The target was a single domain of the bovine cation-independent mannose-6-phosphate receptor (UniProt P08169), which delivers enzymes to lysosomes. The site consisted mostly of loops, with a few strand residues alongside them, and the binder was an antibody Fv. Every structure and every effect on binding was computed, and none was measured.

Target sequence: LLCGVSDGKQRFDLSALARHSELEQNWEAVDGSQREAEKKHFFINICHRVLQTGQARGCPEDAAVCAVDKNGSKNLGRFISSPTREKGNIQLSYSDGDECGGGQKIITNITLMCKPGDLESAPVLTTSRADGCFYEFEWRTAAACVL

Starting design: VH: QVQLVQSGAEVKKPGASVKVSCKAFGYTFTYYTMHWVRQAPGQGLEWVGWIYPNLGGTAYAQKFQGRVTMTRDTSISTAYMELSRLRSDDTAVYYCAREPWYSYGFFDSWGQGTMVTVSS VL: DIQMTQSPSSVSASVGDRVTIACQASNVIGNVLNWYQQRPGKAPQLLIYAASSLQSGVPSRFSGSGSGTDFTLTINSLQPEDFATYYCQQAWTIPSTFGGGTKLEIK

Folding the sequences together gives this model.
Amino acid sequence: LLCGVSDGKQRFDLSALARHSELEQNWEAVDGSQREAEKKHFFINICHRVLQTGQARGCPEDAAVCAVDKNGSKNLGRFISSPTREKGNIQLSYSDGDECGGGQKIITNITLMCKPGDLESAPVLTTSRADGCFYEFEWRTAAACVL
Amino acid sequence: QVQLVQSGAEVKKPGASVKVSCKAFGYTFTYYTMHWVRQAPGQGLEWVGWIYPNLGGTAYAQKFQGRVTMTRDTSISTAYMELSRLRSDDTAVYYCAREPWYSYGFFDSWGQGTMVTVSS
Amino acid sequence: DIQMTQSPSSVSASVGDRVTIACQASNVIGNVLNWYQQRPGKAPQLLIYAASSLQSGVPSRFSGSGSGTDFTLTINSLQPEDFATYYCQQAWTIPSTFGGGTKLEIK
Repeated sequence: LLCGVSDGKQRFDLSALARHSELEQNWEAVDGSQREAEKKHFFINICHRVLQTGQARGCPEDAAVCAVDKNGSKNLGRFISSPTREKGNIQLSYSDGDECGGGQKIITNITLMCKPGDLESAPVLTTSRADGCFYEFEWRTAAACVL
Repeated sequence: QVQLVQSGAEVKKPGASVKVSCKAFGYTFTYYTMHWVRQAPGQGLEWVGWIYPNLGGTAYAQKFQGRVTMTRDTSISTAYMELSRLRSDDTAVYYCAREPWYSYGFFDSWGQGTMVTVSS
Repeated sequence: DIQMTQSPSSVSASVGDRVTIACQASNVIGNVLNWYQQRPGKAPQLLIYAASSLQSGVPSRFSGSGSGTDFTLTINSLQPEDFATYYCQQAWTIPSTFGGGTKLEIK
């Protein structure tokens, strides 16, 4: 597996976003459209499983994205595919998450968009499908810029 | 008034199993993770594991993995901890304790404790 | 596992004194450190969460500080009802672990 992508002319490397050490923190997003008791918190890593620390300490071991709510924690997808180029952006597709009905497993896509000079941004939830089987995040970051 | 009421003391022989109950009052049972913590006589506190009451997901300390089972019955707001293949060093007071499902891992209410004595 | 080292193991003090109890984690735990009071024969009770946040109903003479690996619980103007054992607890990783306790004895 690679934490980058090349299209023959341009090369991209997302490794700066990866969190490997318990001294670091997972990236985090919140579904702020929910009432407090129904809020869903997302812990996200790039090219690496979520660190099992803090509010994410109960996350499944192999999750690259983990959701935590009043029901516990869920695996929203694993890092088992390399990033790809999609419409001028970089896409990470995390798949093989927890079961979500009808034999389906949860998939999470992260679209990373180049924003020069901004390394302190955060991913933002853009899609939470009603069946609970698909999640989408967007992330504007300098890490998504060409090398 | 938030209250956790545990089942009574148990005396067991080595090799037996024990199941301790913890009934919750005064709050929404599914909004809190239920933990179990034990304290051997004269000793400190040791975390055993937790259960999320809504869907029943659990995590256990490694030393108890394979010997402990945590369950719940949400219709009566009751959590259970079963510990099997008991040894004399399992002698302890077993507490249930609740944690808000998204918190700093603190236990804001505790049961009164259940003494489990394991002796030959 | 993260080990929590608590000191001193016991302390004697007079009513009105200021007492400080230390707790040290074997690895960085941020501010995910909680303090409990346990009176003889009773269950523990939460005093401080997230290193420094006072639990509802706890007297203001209790305070907590620290982050990373080093934490303290302070009791200002000690009262007779403060006779108890105090425990710190980390919840940064599973298993959650507790300090060995500090027994506070009133002179």

Binder residues carry H: for the heavy chain or L: for the light chain, and target residues have no prefix. Numbering is sequential along each chain rather than by an antibody scheme.

In the starting model, R57 formed a salt bridge with H:E99, hydrogen-bonded to the backbone of L:A91 and lay against H:W50 and L:I94. From CDR-H3, H:W101 and H:Y102 covered the strand residues H41, F43 and V68. CDR-H2 also met the loop at N71 and G72, while CDR-L1 reached L23.

The first mutant was H:A59R, at a CDR-H2 alanine that had no consistent contact with the target. The change was predicted to help, and the mutant became the running best. The arginine hydrogen-bonded to the backbone of G58, although a bond between H:Y102 and E28 was lost. Its length probably let it reach a loop carbonyl, to which an alanine side chain could offer nothing.

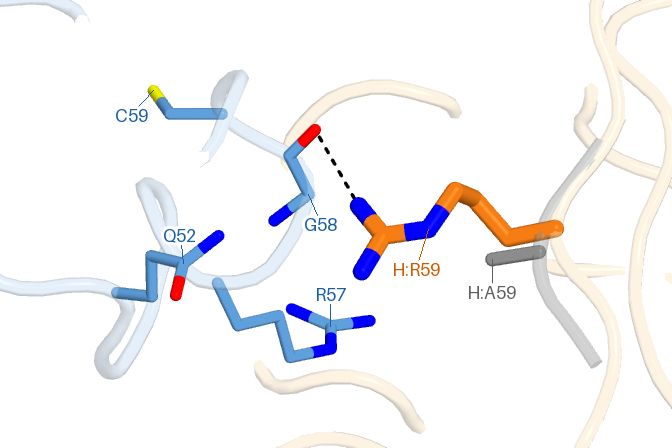
H:A59R is shown near Q52, R57, G58 and C59, with the old side chain in gray, the new one in orange and target residues in blue. Here and below, any dashes link polar atoms that lie close in one sampled model; the text goes by what most predictions agree on, which may be fewer bonds.

L:W92N replaced a CDR-L3 tryptophan that rested on T53 and G54 and shared a backbone-to-backbone hydrogen bond with G54. Predicted binding strength seemed level with the running best, so the tryptophan stayed. Asparagine kept the backbone bond and the T53 contact, and exchanged packing against G54 for another hydrogen bond to its backbone. The loss and gain may have cancelled.

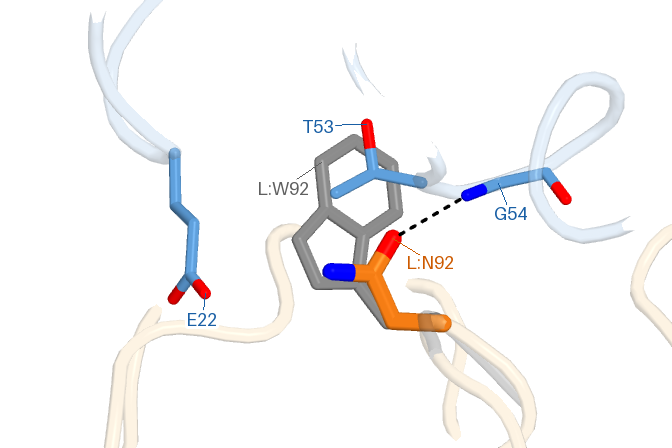
L:W92N is shown with E22, T53 and G54.

H:Y31D altered a CDR-H1 tyrosine that lay against A37 and K70 and hydrogen-bonded to E38. When it was introduced, the modelled complex was slightly tighter, and the substitution was carried forward. Aspartate traded the tyrosine's contacts for a salt bridge with K70. Pairing with the lysine's charge was apparently worth only a little more than what the tyrosine had supplied.

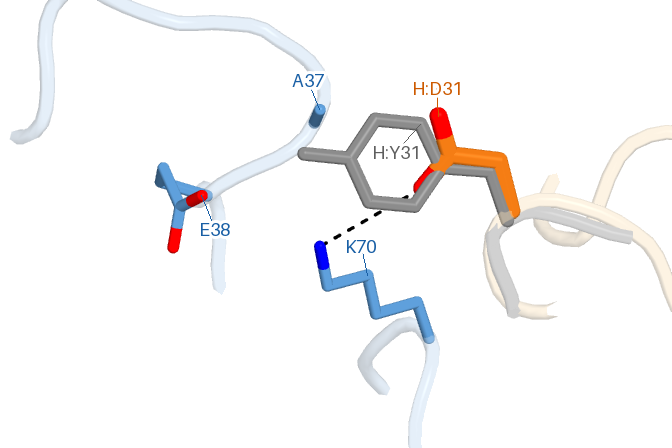
H:Y31D is shown with A37, E38 and K70.

L:V28H changed the CDR-L1 valine that touched L23. The computed interface was likely about as good as that of the running best, and the substitution was set aside. Histidine leaned on the same leucine, and its polar ring found no new partner, which may be why little changed.

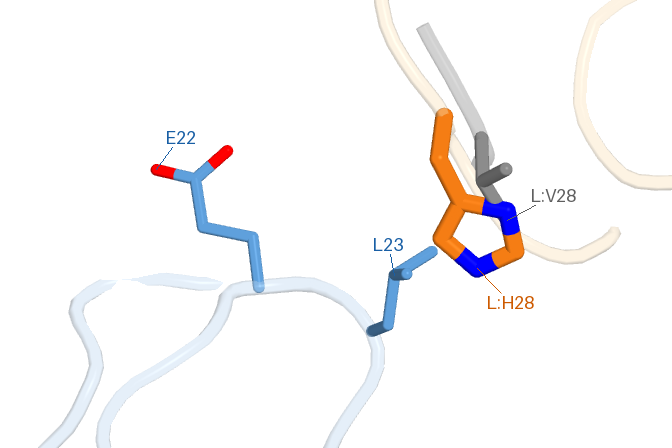
L:V28H is shown beside E22 and L23.

L:N27F replaced the neighboring asparagine, which only grazed E22 and L23. Following this substitution, the Fv was predicted to bind about as strongly as before, and the asparagine was retained. The phenyl ring settled against E22, while elsewhere H:R59 gained packing against G58 and a hydrogen bond to the C59 backbone. These added contacts did not explain the unchanged result, though a charged glutamate may offer little to a nonpolar ring.

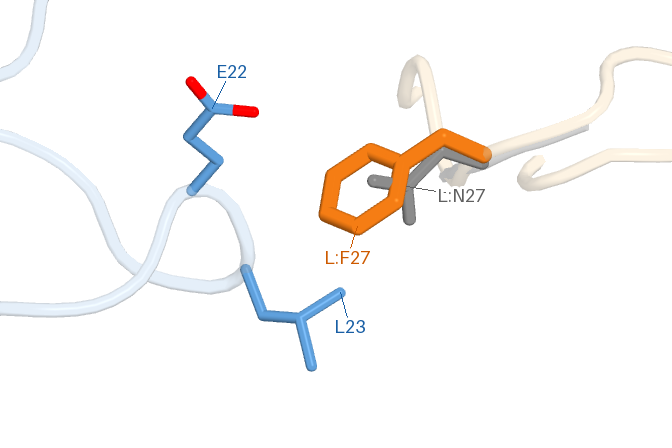
L:N27F is shown beside E22 and L23.

L:V28M put a longer, flexible side chain in place of the valine against L23. In the model the change seemed to make no real difference, and it was not kept. Methionine also contacted L23, and H:R59 again picked up packing against G58. One nonpolar contact with the leucine had presumably replaced another of similar value.

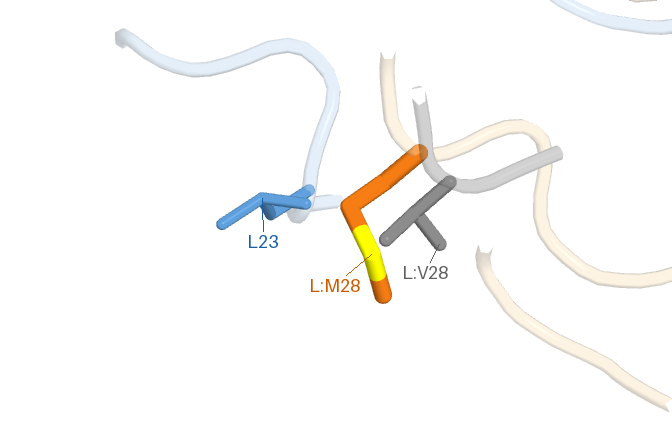
L:V28M is shown next to L23.

L:V28Y exchanged the same valine, still resting on L23, for tyrosine. Predicted binding strength seemed slightly higher than for the running best, which this mutant replaced. Tyrosine had the same partner as valine, histidine and methionine, so the contacts alone did not explain its advantage. Its larger ring may have covered the leucine a little better.

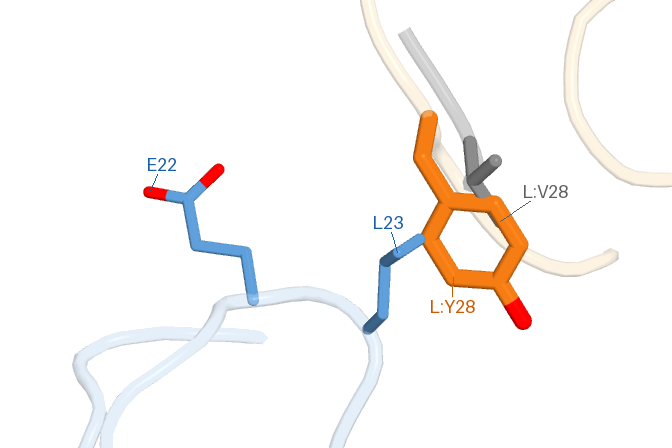
L:V28Y is shown with E22 and L23.

H:E99R/L:V32R placed arginines at the CDR-H3 glutamate that paired with R57 and at a CDR-L1 valine with no regular target contact. When the pair was introduced, the predicted complex was far weaker, and both substitutions were dropped. The Fv could no longer be placed reliably, so no new contacts could be trusted. Turning the acidic partner of R57 into a like charge was a plausible cause, but neither substitution was tested alone, and L:R32 may have contributed.

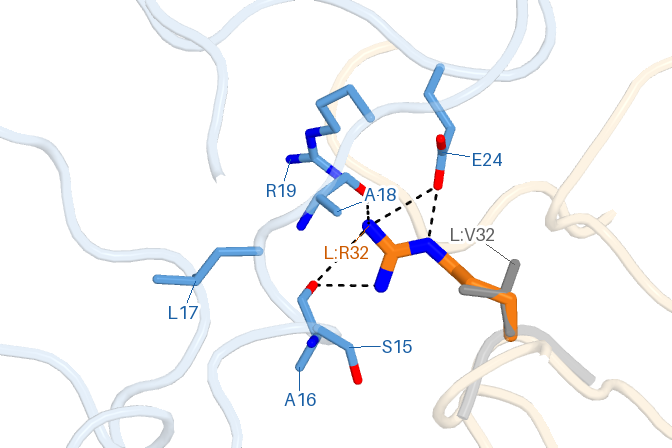
L:V32R is shown with S15, A16, L17, A18, R19 and E24, with the previous binder overlaid on the new pose.

H:W50D/H:G105Y changed a CDR-H2 tryptophan lying against R57 and G58, together with a CDR-H3 glycine that just brushed R57. The computed interface was likely far worse than that of the running best, which remained as it was. No dependable binding arrangement emerged. Removing the tryptophan may have taken away one wall around R57, and a tyrosine in place of glycine may have crowded the arginine or distorted CDR-H3. The two effects could not be separated.

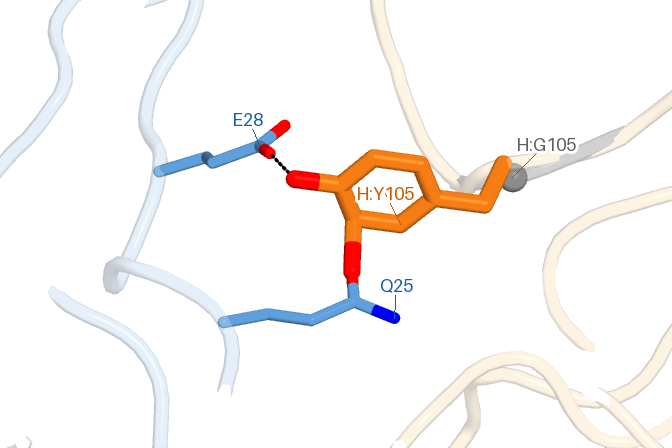
H:G105Y is shown with Q25 and E28, with the previous binder overlaid on the new pose.

L:G30Q/L:V32Y enlarged two CDR-L1 residues, neither of which had a lasting contact with the target. Following these substitutions, the Fv was predicted to bind more strongly, and both were carried forward. L:Y32 lay against G54 and hydrogen-bonded to Q55, whereas L:Q30 only skimmed Q25. H:W101 also gained contact with A37 and a hydrogen bond to the E36 backbone. The pair probably helped by extending the light chain's footprint. The tyrosine made the clearer contacts, but no mutant isolated its share of the gain.

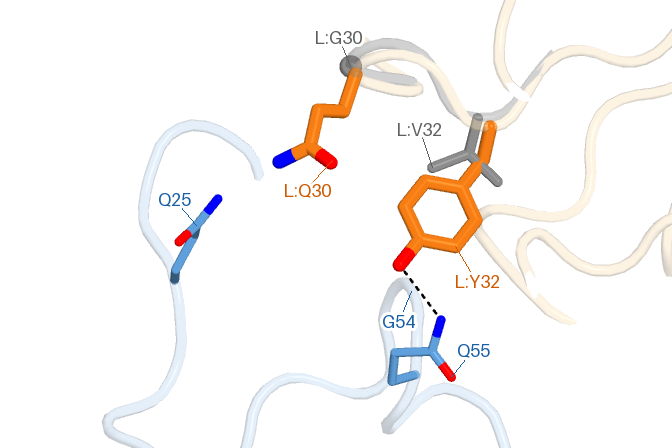
L:G30Q/L:V32Y is shown with Q25, G54 and Q55.

L:W92N was then made in this background, where the tryptophan still covered T53 and G54 and held its backbone bond to G54. Predicted binding strength seemed level with the running best, and the tryptophan again stayed. Asparagine made the same contacts as it had earlier. L:N27, L:Q30 and L:Y32 gained contacts with E22, Q25 and Q55 respectively, while H:W50 drew away from R57 and H:W101 from E36 and A37. Similar results in both backgrounds suggested that the large ring was dispensable, at least when a hydrogen bond took its place.

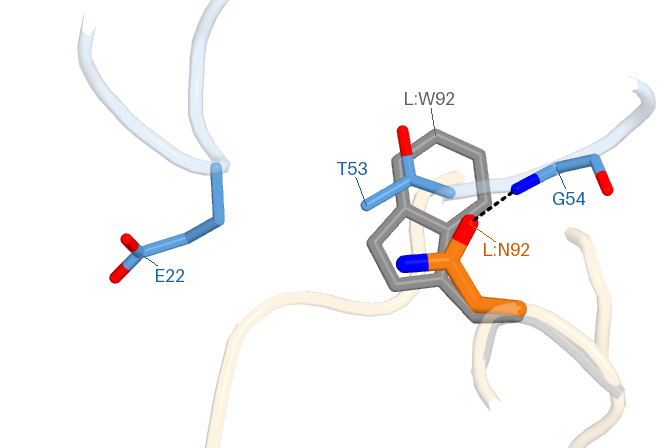
L:W92N is shown near E22, T53 and G54.

L:S96F replaced a CDR-L3 serine that made no sustained contact with the target. When it was introduced, the modelled complex was about as tight as before, and the substitution was not adopted. Phenylalanine packed against R57, and the H:S103 backbone gained a hydrogen bond to that arginine. However, H:W50 lost its contact with R57, and H:W101 lost those with E36 and A37. The new ring may simply have taken over packing that the tryptophan had provided.

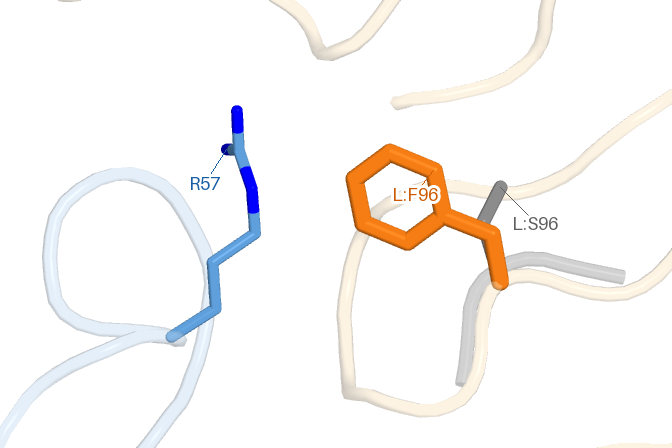
L:S96F is shown next to R57.

L:S96Y put tyrosine in place of the same unengaged serine. The computed interface was likely better than that of the running best, and this mutant took its place. Tyrosine both packed against R57 and hydrogen-bonded to it. As with phenylalanine, H:S103 gained its backbone bond to R57, H:W50 left the arginine and H:W101 lost its bond to E36. This time the A37 contact survived, and L:Y32 added a bond to the Q55 backbone. Since the two rings differ only by a hydroxyl, its bond to R57 was the likeliest source of the gain.

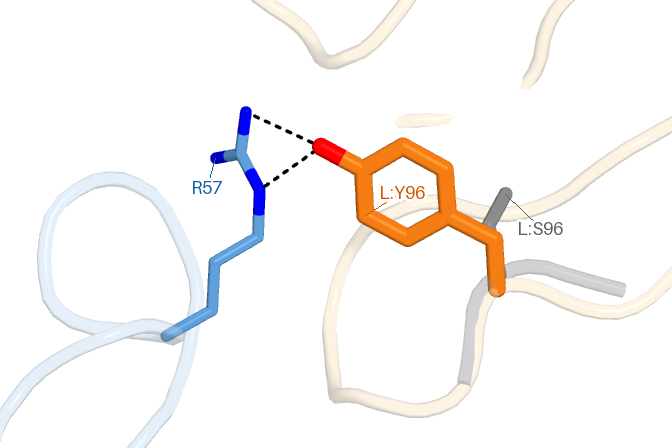
L:S96Y is shown next to R57.

L:Y96D exchanged that tyrosine, with its packing and hydrogen bond to R57, for an acid. The change was predicted to hurt, so the tyrosine was kept. Aspartate did form a salt bridge with R57, and H:W50 regained its contact there, but H:S103 lost its bond to the arginine and H:R59 its packing against G58. H:W101 left V68 and gained contacts with K39 and the D69 backbone. With R57 already paired to H:E99, a second carboxylate probably could not repay the loss of the ring and the cost of shedding water.

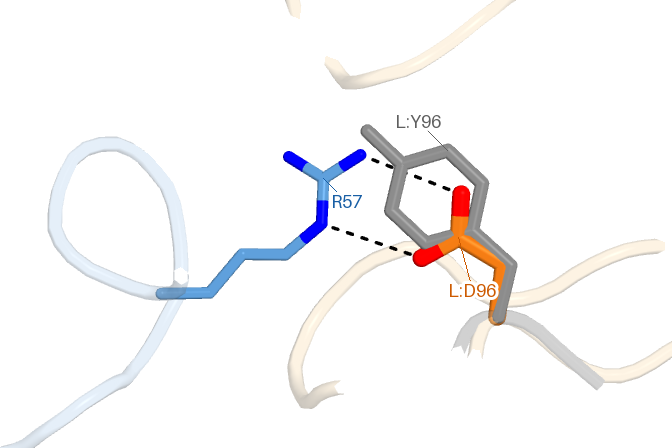
L:Y96D is shown next to R57.

H:Y102H altered the CDR-H3 tyrosine that hydrogen-bonded to E28 and H41 and lay against H41, F43 and Q55. Following this substitution, the Fv was expected to bind about as strongly as before, and the running best was unchanged. Histidine stayed against H41 and Q55 and formed a hydrogen bond to Q55, but gave up F43 and the tyrosine's hydrogen bonds. Packing of L:Y32 against Q55 and of L:I94 against R57 also lapsed. The new bond may have compensated in part, though the contacts did not fully explain the tolerance.

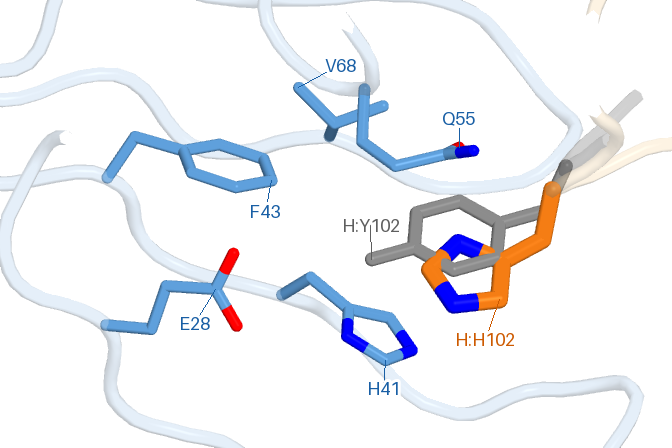
H:Y102H is shown with E28, H41, F43, Q55 and V68.

The best design overall was H:Y31D/H:A59R/L:V28Y/L:G30Q/L:V32Y/L:S96Y. It was predicted to bind far better than the starting design, and its interface was modelled with confidence.

Final design: VH: QVQLVQSGAEVKKPGASVKVSCKAFGYTFTDYTMHWVRQAPGQGLEWVGWIYPNLGGTRYAQKFQGRVTMTRDTSISTAYMELSRLRSDDTAVYYCAREPWYSYGFFDSWGQGTMVTVSS VL: DIQMTQSPSSVSASVGDRVTIACQASNYIQNYLNWYQQRPGKAPQLLIYAASSLQSGVPSRFSGSGSGTDFTLTINSLQPEDFATYYCQQAWTIPYTFGGGTKLEIK

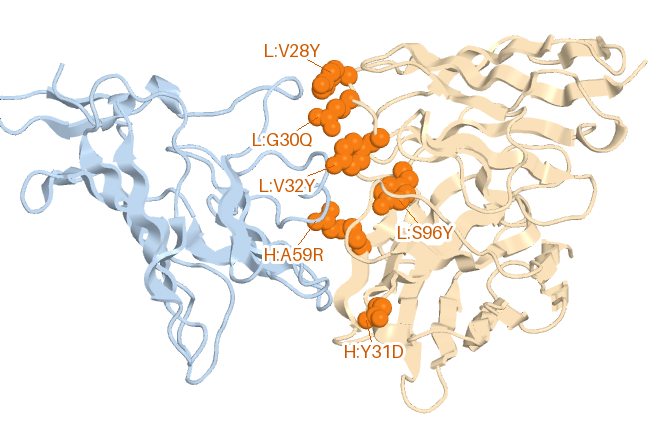
The whole final complex is shown with the target in pale blue, the binder in pale orange and the side chains that differ from the start as orange spheres.

The predictions favored a binder that enclosed the target loop from T53 to C59, and R57 above all. Around that arginine, the preferred arrangement had an acid at H:99, a ring with a hydroxyl at L:96, nonpolar packing from L:I94 and backbone hydrogen bonds from L:A91 and H:S103. The rest of the loop suited a long hydrogen-bond donor at H:59 for the G58 and C59 backbone, with H:W50 against G58 and L:Y32, introduced together with L:Q30, against G54 and Q55.

Beyond that loop, H:W101 and H:Y102 covered the strand surface, and H:Y52, H:N54 and H:L55 held N71, though of these only H:Y102 was varied. An acid at H:31 facing K70 and a tyrosine at L:28 over L23 each brought a small predicted gain. Histidine at H:102, asparagine at L:92 and phenylalanine at L:27 were tolerated without benefit. The predictions disfavored trading the L:96 tyrosine for aspartate, even with a salt bridge in return. They weighed most heavily against H:E99R/L:V32R and H:W50D/H:G105Y, both of which altered the charge or shape of the pocket around R57.